# Mutating a minibinder against a peptidase A2 domain-containing protein

The target was a peptidase A2 domain-containing protein from a Chloroflexota bacterium.

Target sequence: MYRFDNVSKPPAPYLAVVVRHPHTRAEIRIAAKLDTGAAKSVIPSSVVATLNLETMGSLSARGFNQAIDTYPVYYVELEVADLKLPMLPVIALPRQDMLLGRDILNYFIITLDGKAGAFEMHDP

Starting binder: MRRRYEREDLRYLRRRFPDFPDVEPRPDQRVDVYVYEFEYGGYRWYLIEIYVDGRLVDPFQVREPR

In silico complex, binder last:
């Protein structure tokens, strides 16, 4: 059982995750938000710098201005709840927390209880 | 293990991997797809790298059920 994070207004479903460089094994523990609206997961740009990740290419997506933008892609190992994902392709953006997109969330049965401010995440 | 696929394999790859993205390369663009198969945490995993004209686009990962 996880609780929504009250630092966000309104509260949002967050949990701590570990992002690890697939080769050097350097790691960082950060907060990650469940984001069913995202197809690809997003790490903070600061994590790229901290772990010294190398871009593996780019991904094009439509931005807020309705233009197609290109985003650098990185590979990471991710520990989230009871799941370890090796070599996960992610994009990087200038934000404070990680976004867990459907590339990750679709491994789990997720129950969001907004009235209780709690959620469950389980990979059966 | 790595296997290389080309444009003519896209129909097979879309069938084999339901999450394979809707890539629509122009007829004059070269398409290469690399599928890496490996074991991790007791599961079989695939990392799929899609290249268009030698540039990596839209890579994705999938775990097969036990």
């Amino acid at each position: 059982m996880y609780r929504f994070d009250n630092v966000s207004k309104p509260p949002a479903p967050y949990l701590a995750v570990v992002v690890r460089h697939p080769h050097t094994r350097a790691e960082i523990r950060i907060a990650a938000k469940l984001d069913t609206g995202a197809a690809k997961s997003v790490i903070p740009s600061s994590v790229v710098a901290t772990l010294n990740l190398e871009t593996m290419g780019s991904l094009s997506a439509r931005g807020f201005n309705q233009a197609i933008d290109t985003y650098p892609v990185y590979y990471v190992e991710l520990e989230v709840a009871d799941l370890k994902l090796p070599m996960l392709p992610v994009i990087a953006l200038p934000r404070q927390d990680m976004l867990l997109g459907r590339d990750i969330l679709n491994y789990f049965i997720i129950t969001l209880d907004g009235k209780a401010g709690a959620f469950e995440m389980h990979d059966p | 293990m790595r296997r290389r696929y080309e444009r003519e394999d896209l129909r097979y790859l879309r069938r084999r991997f339901p999450d394979f993205p809707d890539v629509e390369p122009r007829p004059d663009q070269r398409v290469d797809v690399y599928v890496y198969e490996f074991e991790y945490g007791g599961y079989r995993w695939y990392l799929i790298e899609i290249y268009v004209d030698g540039r990596l686009v839209d890579p994705f990962q999938v775990r097969e059920p036990r």

All structures and binding effects described here were predicted by computation, and none was measured.

## Leu56 to Val

In the starting design, which served as the first baseline, binder Leu56 rested against target Met56 and Gly57. Changing it to Val left the modelled interface about as good as before, and the baseline stayed. Valine kept those neighbors and reached target Ser58 while contacts shifted elsewhere, suggesting that a shorter hydrophobic side chain could do the same job.

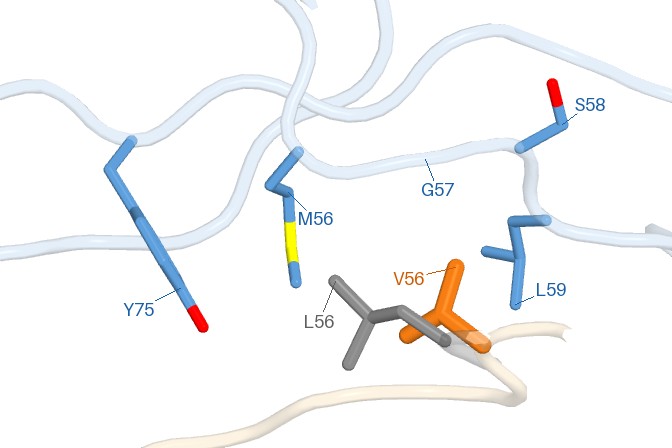
Leu56 to Val near target Met56, Gly57 and Ser58, with the old side chain gray, the new one orange and target residues blue. Each close-up shows one of several predicted models, with close polar atoms joined by dashes; the description keeps to bonds found in a majority of the models.

## Leu47 to Ala, Glu49 to Asp, Leu56 to Val, Phe60 to Met

Binder Leu47 touched target Tyr75 and Met87, and Glu49 hydrogen-bonded to that tyrosine. Leu56 lay against target Met56 and Gly57, while Phe60 grazed target Lys40 and Pro89. The predicted effect was strongly negative, with no reliable binding arrangement. Shortening both partners of Tyr75 may have been responsible.

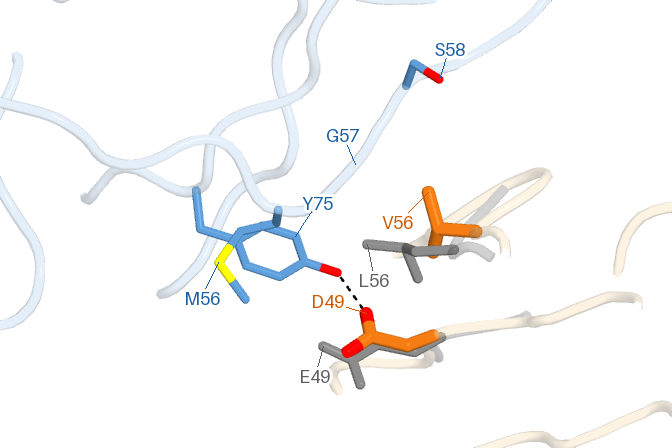
Leu56 to Val and Glu49 to Asp near target Met56, Gly57 and Tyr75.

## Tyr40 to Asn, Asp58 to Asn, Pro59 to Asp, Phe60 to Leu

Binder Tyr40 hydrogen-bonded to target Glu77 and leaned on Lys84 and Pro86. Target Lys40 made a salt bridge with binder Asp58 and a hydrogen bond with the backbone of Pro59, which also touched target Tyr75 and Pro89. Binder Phe60 made only glancing contact. The calculation heavily disfavored this variant and could not place it with confidence. Losing the aromatic ring at 40 or the charge at 58 could have contributed.

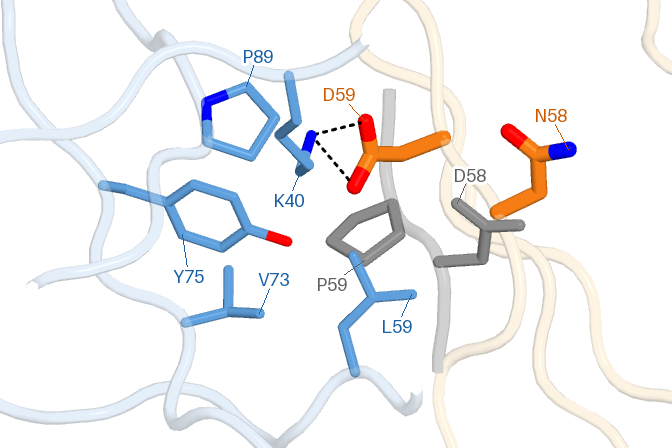
Pro59 to Asp and Asp58 to Asn near target Lys40, Tyr75 and Pro89.

## Leu47 to Arg, Leu56 to Tyr, Gln61 to His, Val62 to Leu

The binder's two leucines covered target Tyr75, Met87, Met56 and Gly57. Its Gln61 hydrogen-bonded to the backbone of target Pro86, and Val62 brushed target Tyr107. The modelled interface deteriorated sharply, leaving no dependable pose. A charged arginine in largely hydrophobic surroundings was one possible cause.

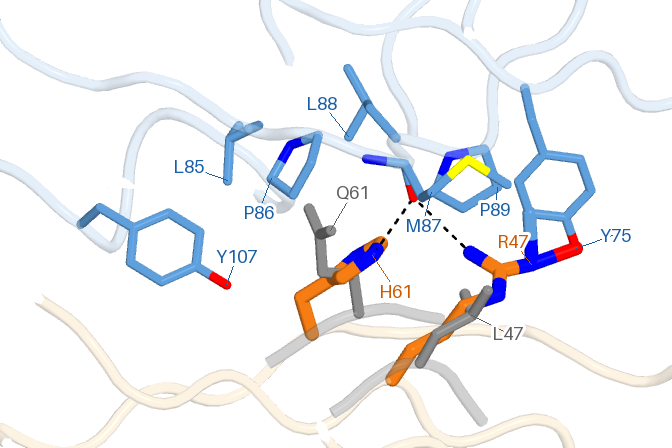
Gln61 to His and Leu47 to Arg near target Tyr75, Pro86 and Met87.

## Glu49 to Asp

Binder Glu49 lay against target Tyr75 and hydrogen-bonded to it. Shortening it to Asp had a large negative predicted effect, and the binder's placement became uncertain. Aspartate keeps the charge but is one methylene shorter, so reach probably mattered. This mutation alone could have accounted for the earlier combined variant that contained it.

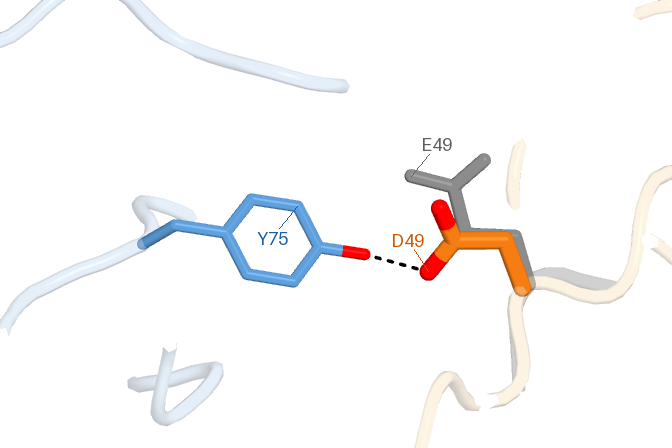
Glu49 to Asp beside target Tyr75.

## Val62 to Leu

Binder Val62 only skimmed target Tyr107. With Leu in its place, the predicted effect was neutral, and the baseline was retained. Leucine made equally slight contact, so the extra carbon apparently found little to bury against.

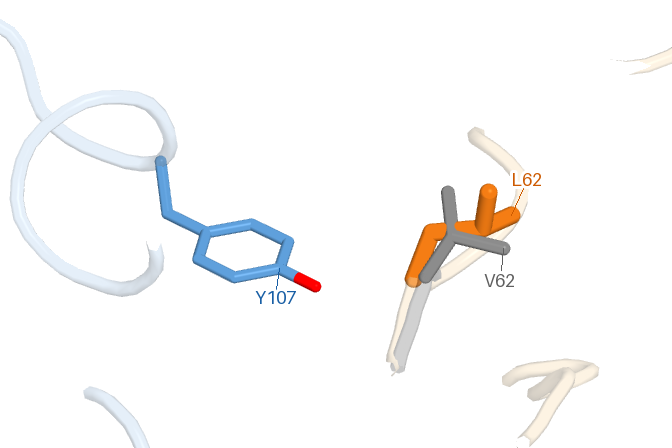
Val62 to Leu beside target Tyr107.

## Gln61 to Glu

Binder Gln61 touched target Pro86 and hydrogen-bonded to its backbone. The Glu variant was strongly disfavored by the calculation, which found no convincing complex. Glutamate has nearly the same shape but cannot donate a hydrogen bond to a backbone carbonyl, and its charge was probably costly beside target Leu85, Met87 and Leu88.

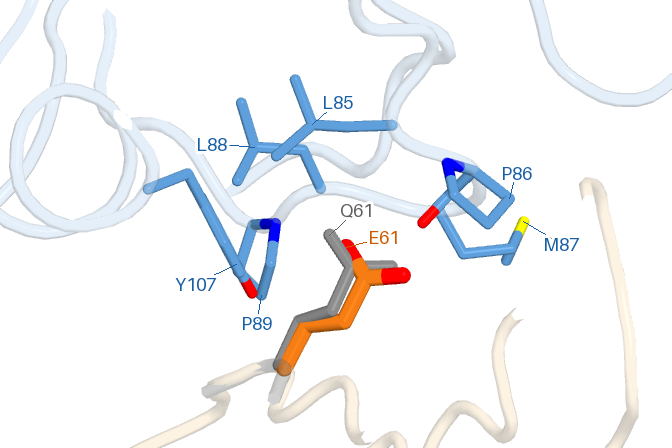
Gln61 to Glu, laid onto the baseline pose, near target Leu85, Pro86, Met87 and Leu88.

## Phe38 to Ile, Tyr40 to Phe, Trp45 to Tyr, Arg63 to Gln

The binder's three aromatic residues gathered around target Pro86, with Tyr40 also bonding to target Glu77 and Trp45 touching target Leu85. Binder Arg63 contacted target Tyr107 and formed a salt bridge with Asp123. The predicted effect was severely negative, and no trustworthy pose emerged. The variant removed a hydroxyl, a charge and some aromatic surface together, so their costs could not be separated.

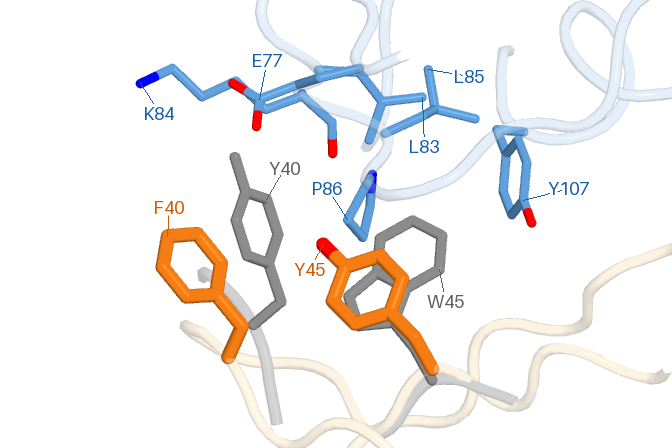
Tyr40 to Phe and Trp45 to Tyr, laid onto the baseline pose, near target Glu77, Leu85 and Pro86.

## Gln61 to Leu

Binder Gln61, on the fourth strand, used its amide to bond to the backbone of target Pro86. Replacing it with Leu improved the modelled interface, and this variant became the baseline. Leucine gave up that bond and settled against target Leu85 and Met87. Hydrophobic burial seemed to be worth more here than the polar contact, which also fitted the result with glutamate.

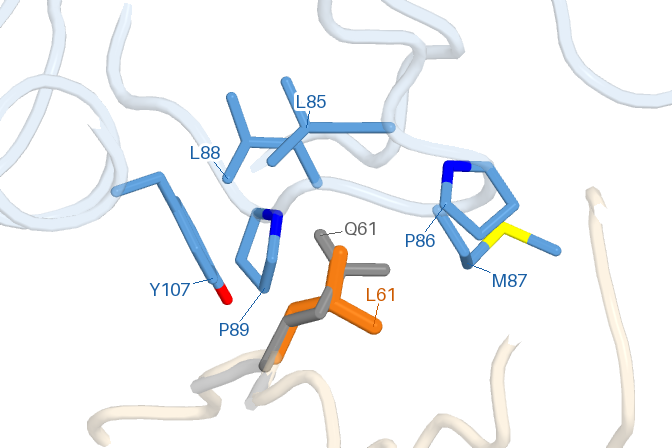
Gln61 to Leu near target Leu85, Pro86, Met87 and Leu88.

## Leu47 to Tyr, Asp58 to Glu, Pro59 to Lys, Phe60 to Val

Binder Leu47 and Pro59 now both touched target Tyr75 and Pro89. Binder Asp58 and the backbone of Pro59 held target Lys40, which Phe60 just reached. The calculation strongly disfavored the variant, leaving its binding position unresolved. The new lysine may have repelled target Lys40, or the tyrosine may have crowded the interface.

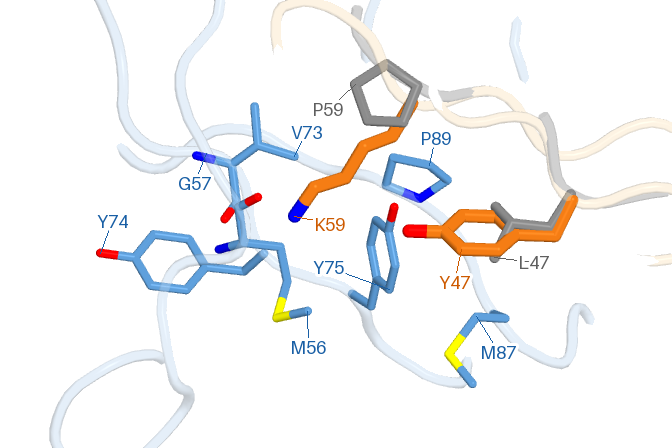
Pro59 to Lys and Leu47 to Tyr, laid onto the baseline pose, near target Tyr75, Met87 and Pro89.

## Phe38 to Met, Leu47 to Pro, Pro59 to Ala, Phe60 to Leu

Binder Phe38 rested on target Pro86, Leu47 and Pro59 shared target Tyr75 and Pro89, and Phe60 was marginal to the interface. The predicted effect was positive, and all four mutations joined Leu61 in the baseline.

Met38 reached target Met87 as well as Pro86, and Ala59 preserved the backbone bond to target Lys40 and the contact with Pro89. Pro47 and Leu60 touched the target only lightly. Elsewhere, binder Glu49 gained contact with target Met56, and binder Leu56 with target Leu59. Smaller or more flexible side chains may have let the surfaces settle together, but no single mutation could be credited.

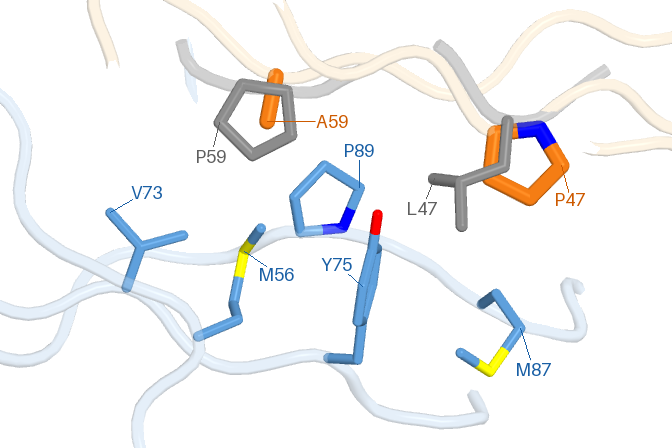
Pro59 to Ala and Leu47 to Pro near target Tyr75, Met87 and Pro89.

## Pro47 to Trp

Binder Pro47, on the third strand, made faint contact with target Tyr75 and Met87. With Trp there, the modelled interface deteriorated. Tryptophan engaged both residues more fully, but binder Met38 lost its contact with Met87. The large ring may have displaced a useful neighbor.

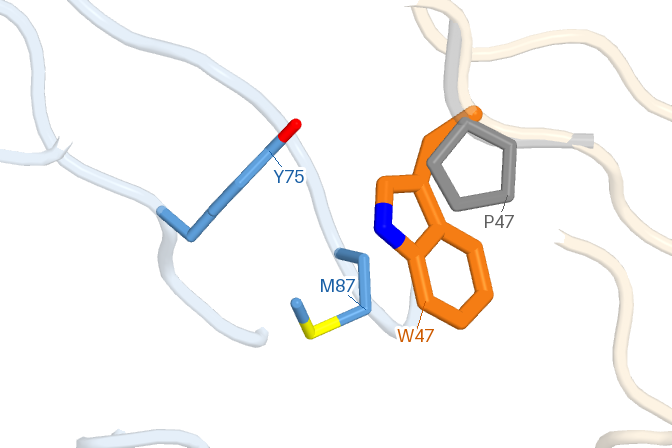
Pro47 to Trp beside target Tyr75 and Met87.

## Glu49 to Trp

Binder Glu49 touched target Met56 and hydrogen-bonded to Tyr75. Mutation to Trp had a strongly negative predicted effect. Tryptophan lay against both residues and still bonded to Tyr75, so the contacts did not explain the loss. Taken with the aspartate result, this suggested a need for both the length and the chemistry of glutamate.

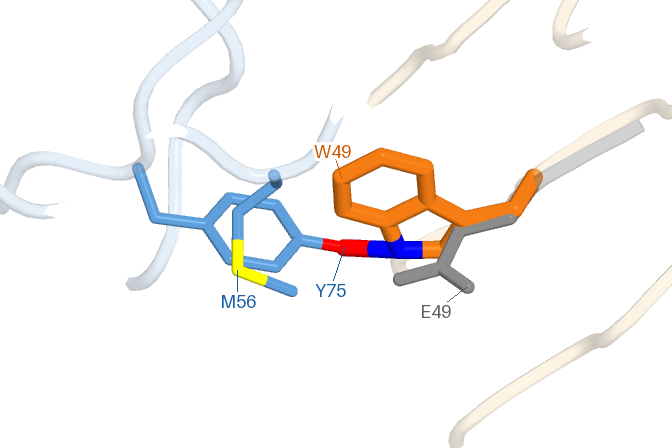
Glu49 to Trp beside target Met56 and Tyr75.

## Tyr40 to Asn, Glu49 to Trp, Leu56 to Ser, Arg63 to Leu

Binder Tyr40, Glu49 and Arg63 made polar contacts with target Glu77, Tyr75 and Asp123, respectively, while Leu56 covered target Gly57 and Leu59. The variant was heavily disfavored, and the calculation settled on no credible pose. Trp49 had already been costly alone, and the other mutations may have added to the damage.

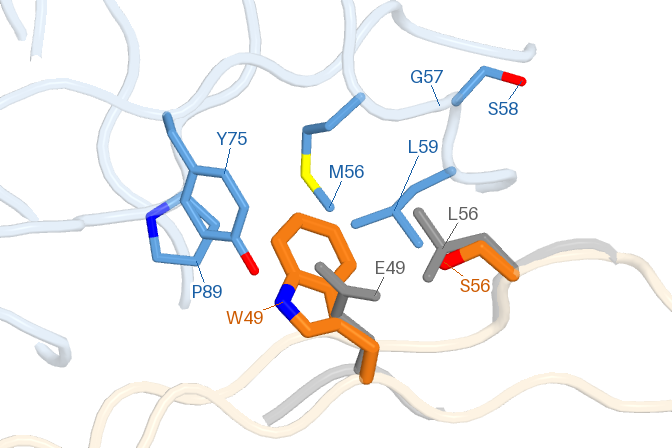
Glu49 to Trp and Leu56 to Ser, laid onto the baseline pose, near target Met56, Gly57, Leu59 and Tyr75.

## Tyr43 to Trp, Pro47 to Gly, Val57 to Leu, Leu61 to Ile

Binder Tyr43 grazed target Asp123, Pro47 grazed Tyr75 and Met87, and Val57 grazed Leu59. Binder Leu61 now nestled against target Leu85, Pro86 and Leu88, with a backbone hydrogen bond to Tyr107. The predicted effect was negative.

Trp43 and Gly47 made no lasting target contact, and Leu57 remained peripheral. Ile61 kept the hydrophobic contacts but lost the backbone bond, while binder Tyr36 gained a hydrogen bond to target Tyr75. The lost bond or a strand loosened by glycine might have explained the decline.

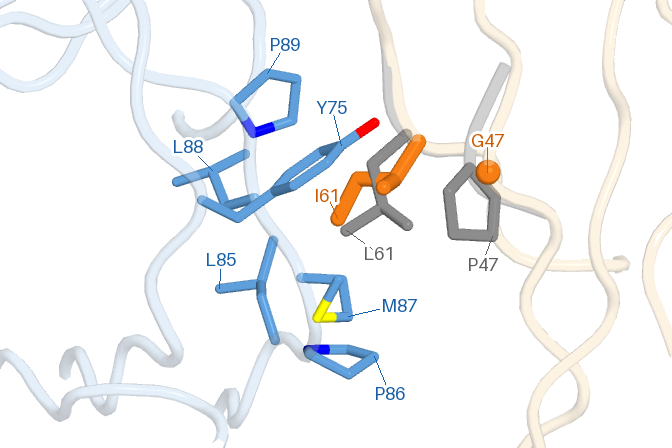
Leu61 to Ile and Pro47 to Gly near target Tyr75, Leu85, Pro86 and Leu88.

## Val57 to Ile

Binder Val57 sat just within reach of target Leu59. The calculation was essentially indifferent to Ile, so the baseline kept valine. Isoleucine touched Leu59 just as lightly, as might be expected of a conservative change at the rim, although binder Pro47 made firmer contact with target Met87.

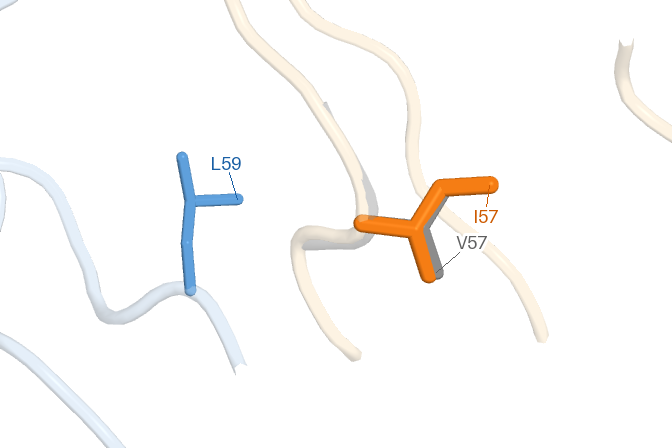
Val57 to Ile beside target Leu59.

## Tyr40 to Arg, Tyr43 to Thr, Glu49 to Gln, Ala59 to Glu

Binder Tyr40 spanned target Glu77 and Lys84 through Pro86, and Tyr43 brushed target Asp123. Binder Glu49 bonded to target Tyr75, while Ala59 contacted target Lys40 and Pro89. The modelled interface deteriorated greatly, with no well-defined pose. Arg40 and Glu59 could in principle pair with Glu77 and Lys40, but they may have been poor substitutes for the ring and the small nonpolar side chain.

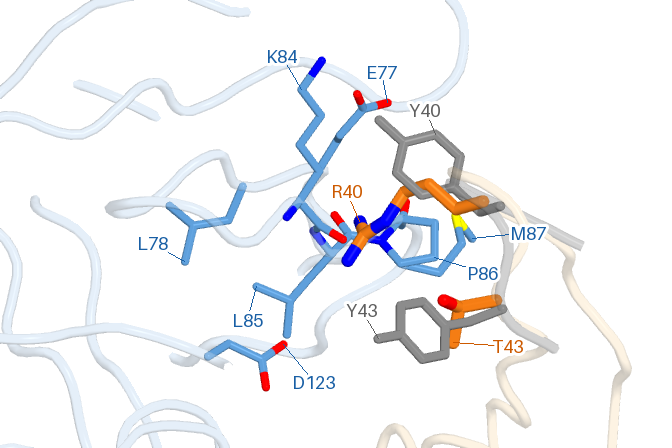
Tyr40 to Arg and Tyr43 to Thr, laid onto the baseline pose, near target Glu77, Lys84, Pro86 and Asp123.

## Met38 to Phe, Tyr40 to Ser, Ala59 to Glu, Leu61 to Tyr

Binder Met38, Tyr40 and Leu61 surrounded target Pro86, and Ala59 lay against target Pro89. The predicted effect was again strongly negative, and the binder could not be positioned reliably. Serine probably left a gap at 40, while the larger residues at 59 and 61 may have lacked room.

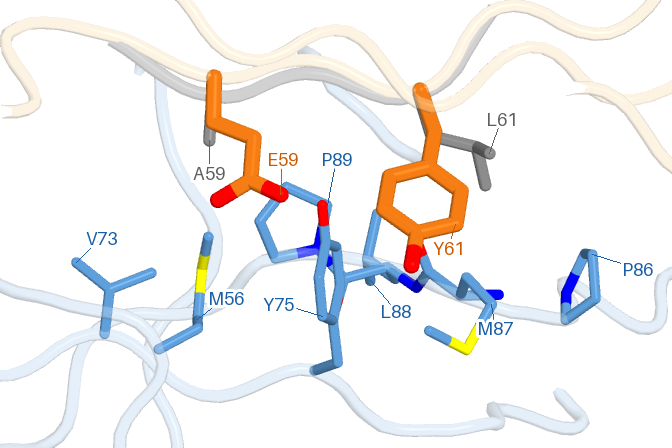
Leu61 to Tyr and Ala59 to Glu, laid onto the baseline pose, near target Pro86, Leu88 and Pro89.

## Tyr40 to Trp, Asp58 to Ala, Leu61 to Asn, Arg63 to Met

Binder Tyr40 bonded to target Glu77, and Leu61 sat against target Leu85, Pro86 and Leu88. Binder Asp58 and Arg63 formed salt bridges with target Lys40 and Asp123. This variant was strongly disfavored by the calculation.

Trp40 kept much of the packing but lost the hydrogen bond, and Ala58 and Met63 lost the salt bridges. Asn61 traded hydrophobic contact for hydrogen bonds to the backbone of target Pro86 and Met87, which apparently did not compensate for the combined losses.

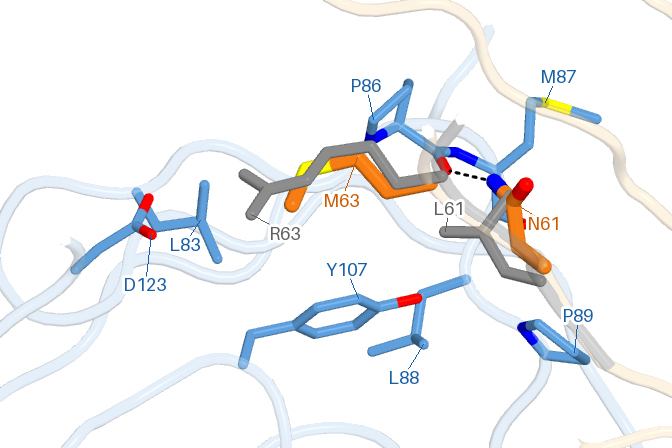
Leu61 to Asn and Arg63 to Met near target Pro86, Met87, Tyr107 and Asp123.

## The final design

The best design carried Gln61 to Leu together with Phe38 to Met, Leu47 to Pro, Pro59 to Ala and Phe60 to Leu. Its interface was modelled with confidence, and the calculation favored it far above the starting design.

Final binder: MRRRYEREDLRYLRRRFPDFPDVEPRPDQRVDVYVYEMEYGGYRWYPIEIYVDGRLVDALLVREPR

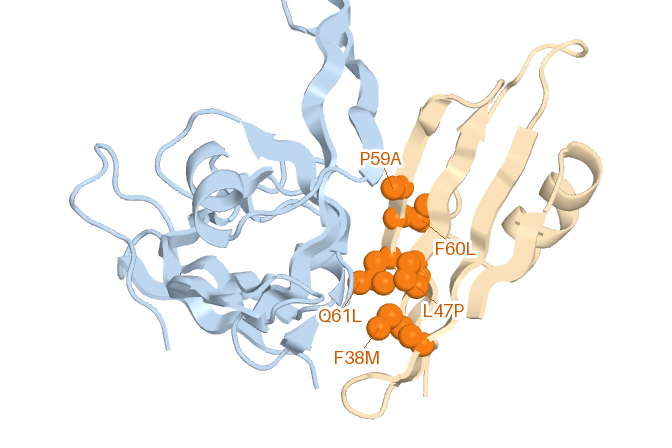
The final complex, with the target pale blue, the binder pale orange and side chains that differ from the start as orange spheres.

## What the predictions favor against this target

The predictions favor hydrophobic cover for the target's Leu83 to Pro89 stretch, supplied by binder Met38, Tyr40, Trp45, Ala59 and Leu61. The clearest evidence came from position 61, where leucine was preferred to glutamine and glutamate was strongly disfavored.

Around this core, they favor glutamate at binder position 49 for target Tyr75, since neither aspartate nor tryptophan could replace it. The best design also kept the hydroxyl of Tyr40 for target Glu77, the acid of Asp58 for target Lys40 and the base of Arg63 for target Asp123. Every variant that changed these three fared far worse, though always alongside other mutations. Backbone hydrogen bonds from binder position 59 to target Lys40, and from 61 and 63 to target Tyr107, completed the interface.

Binder positions 56, 57 and 62 tolerated conservative aliphatic changes without a predicted gain. The calculations argue against a bulky ring at 47 or 49, a negative charge at 61, and giving up several polar anchors at once. Extra contact alone did not ensure a better predicted interface.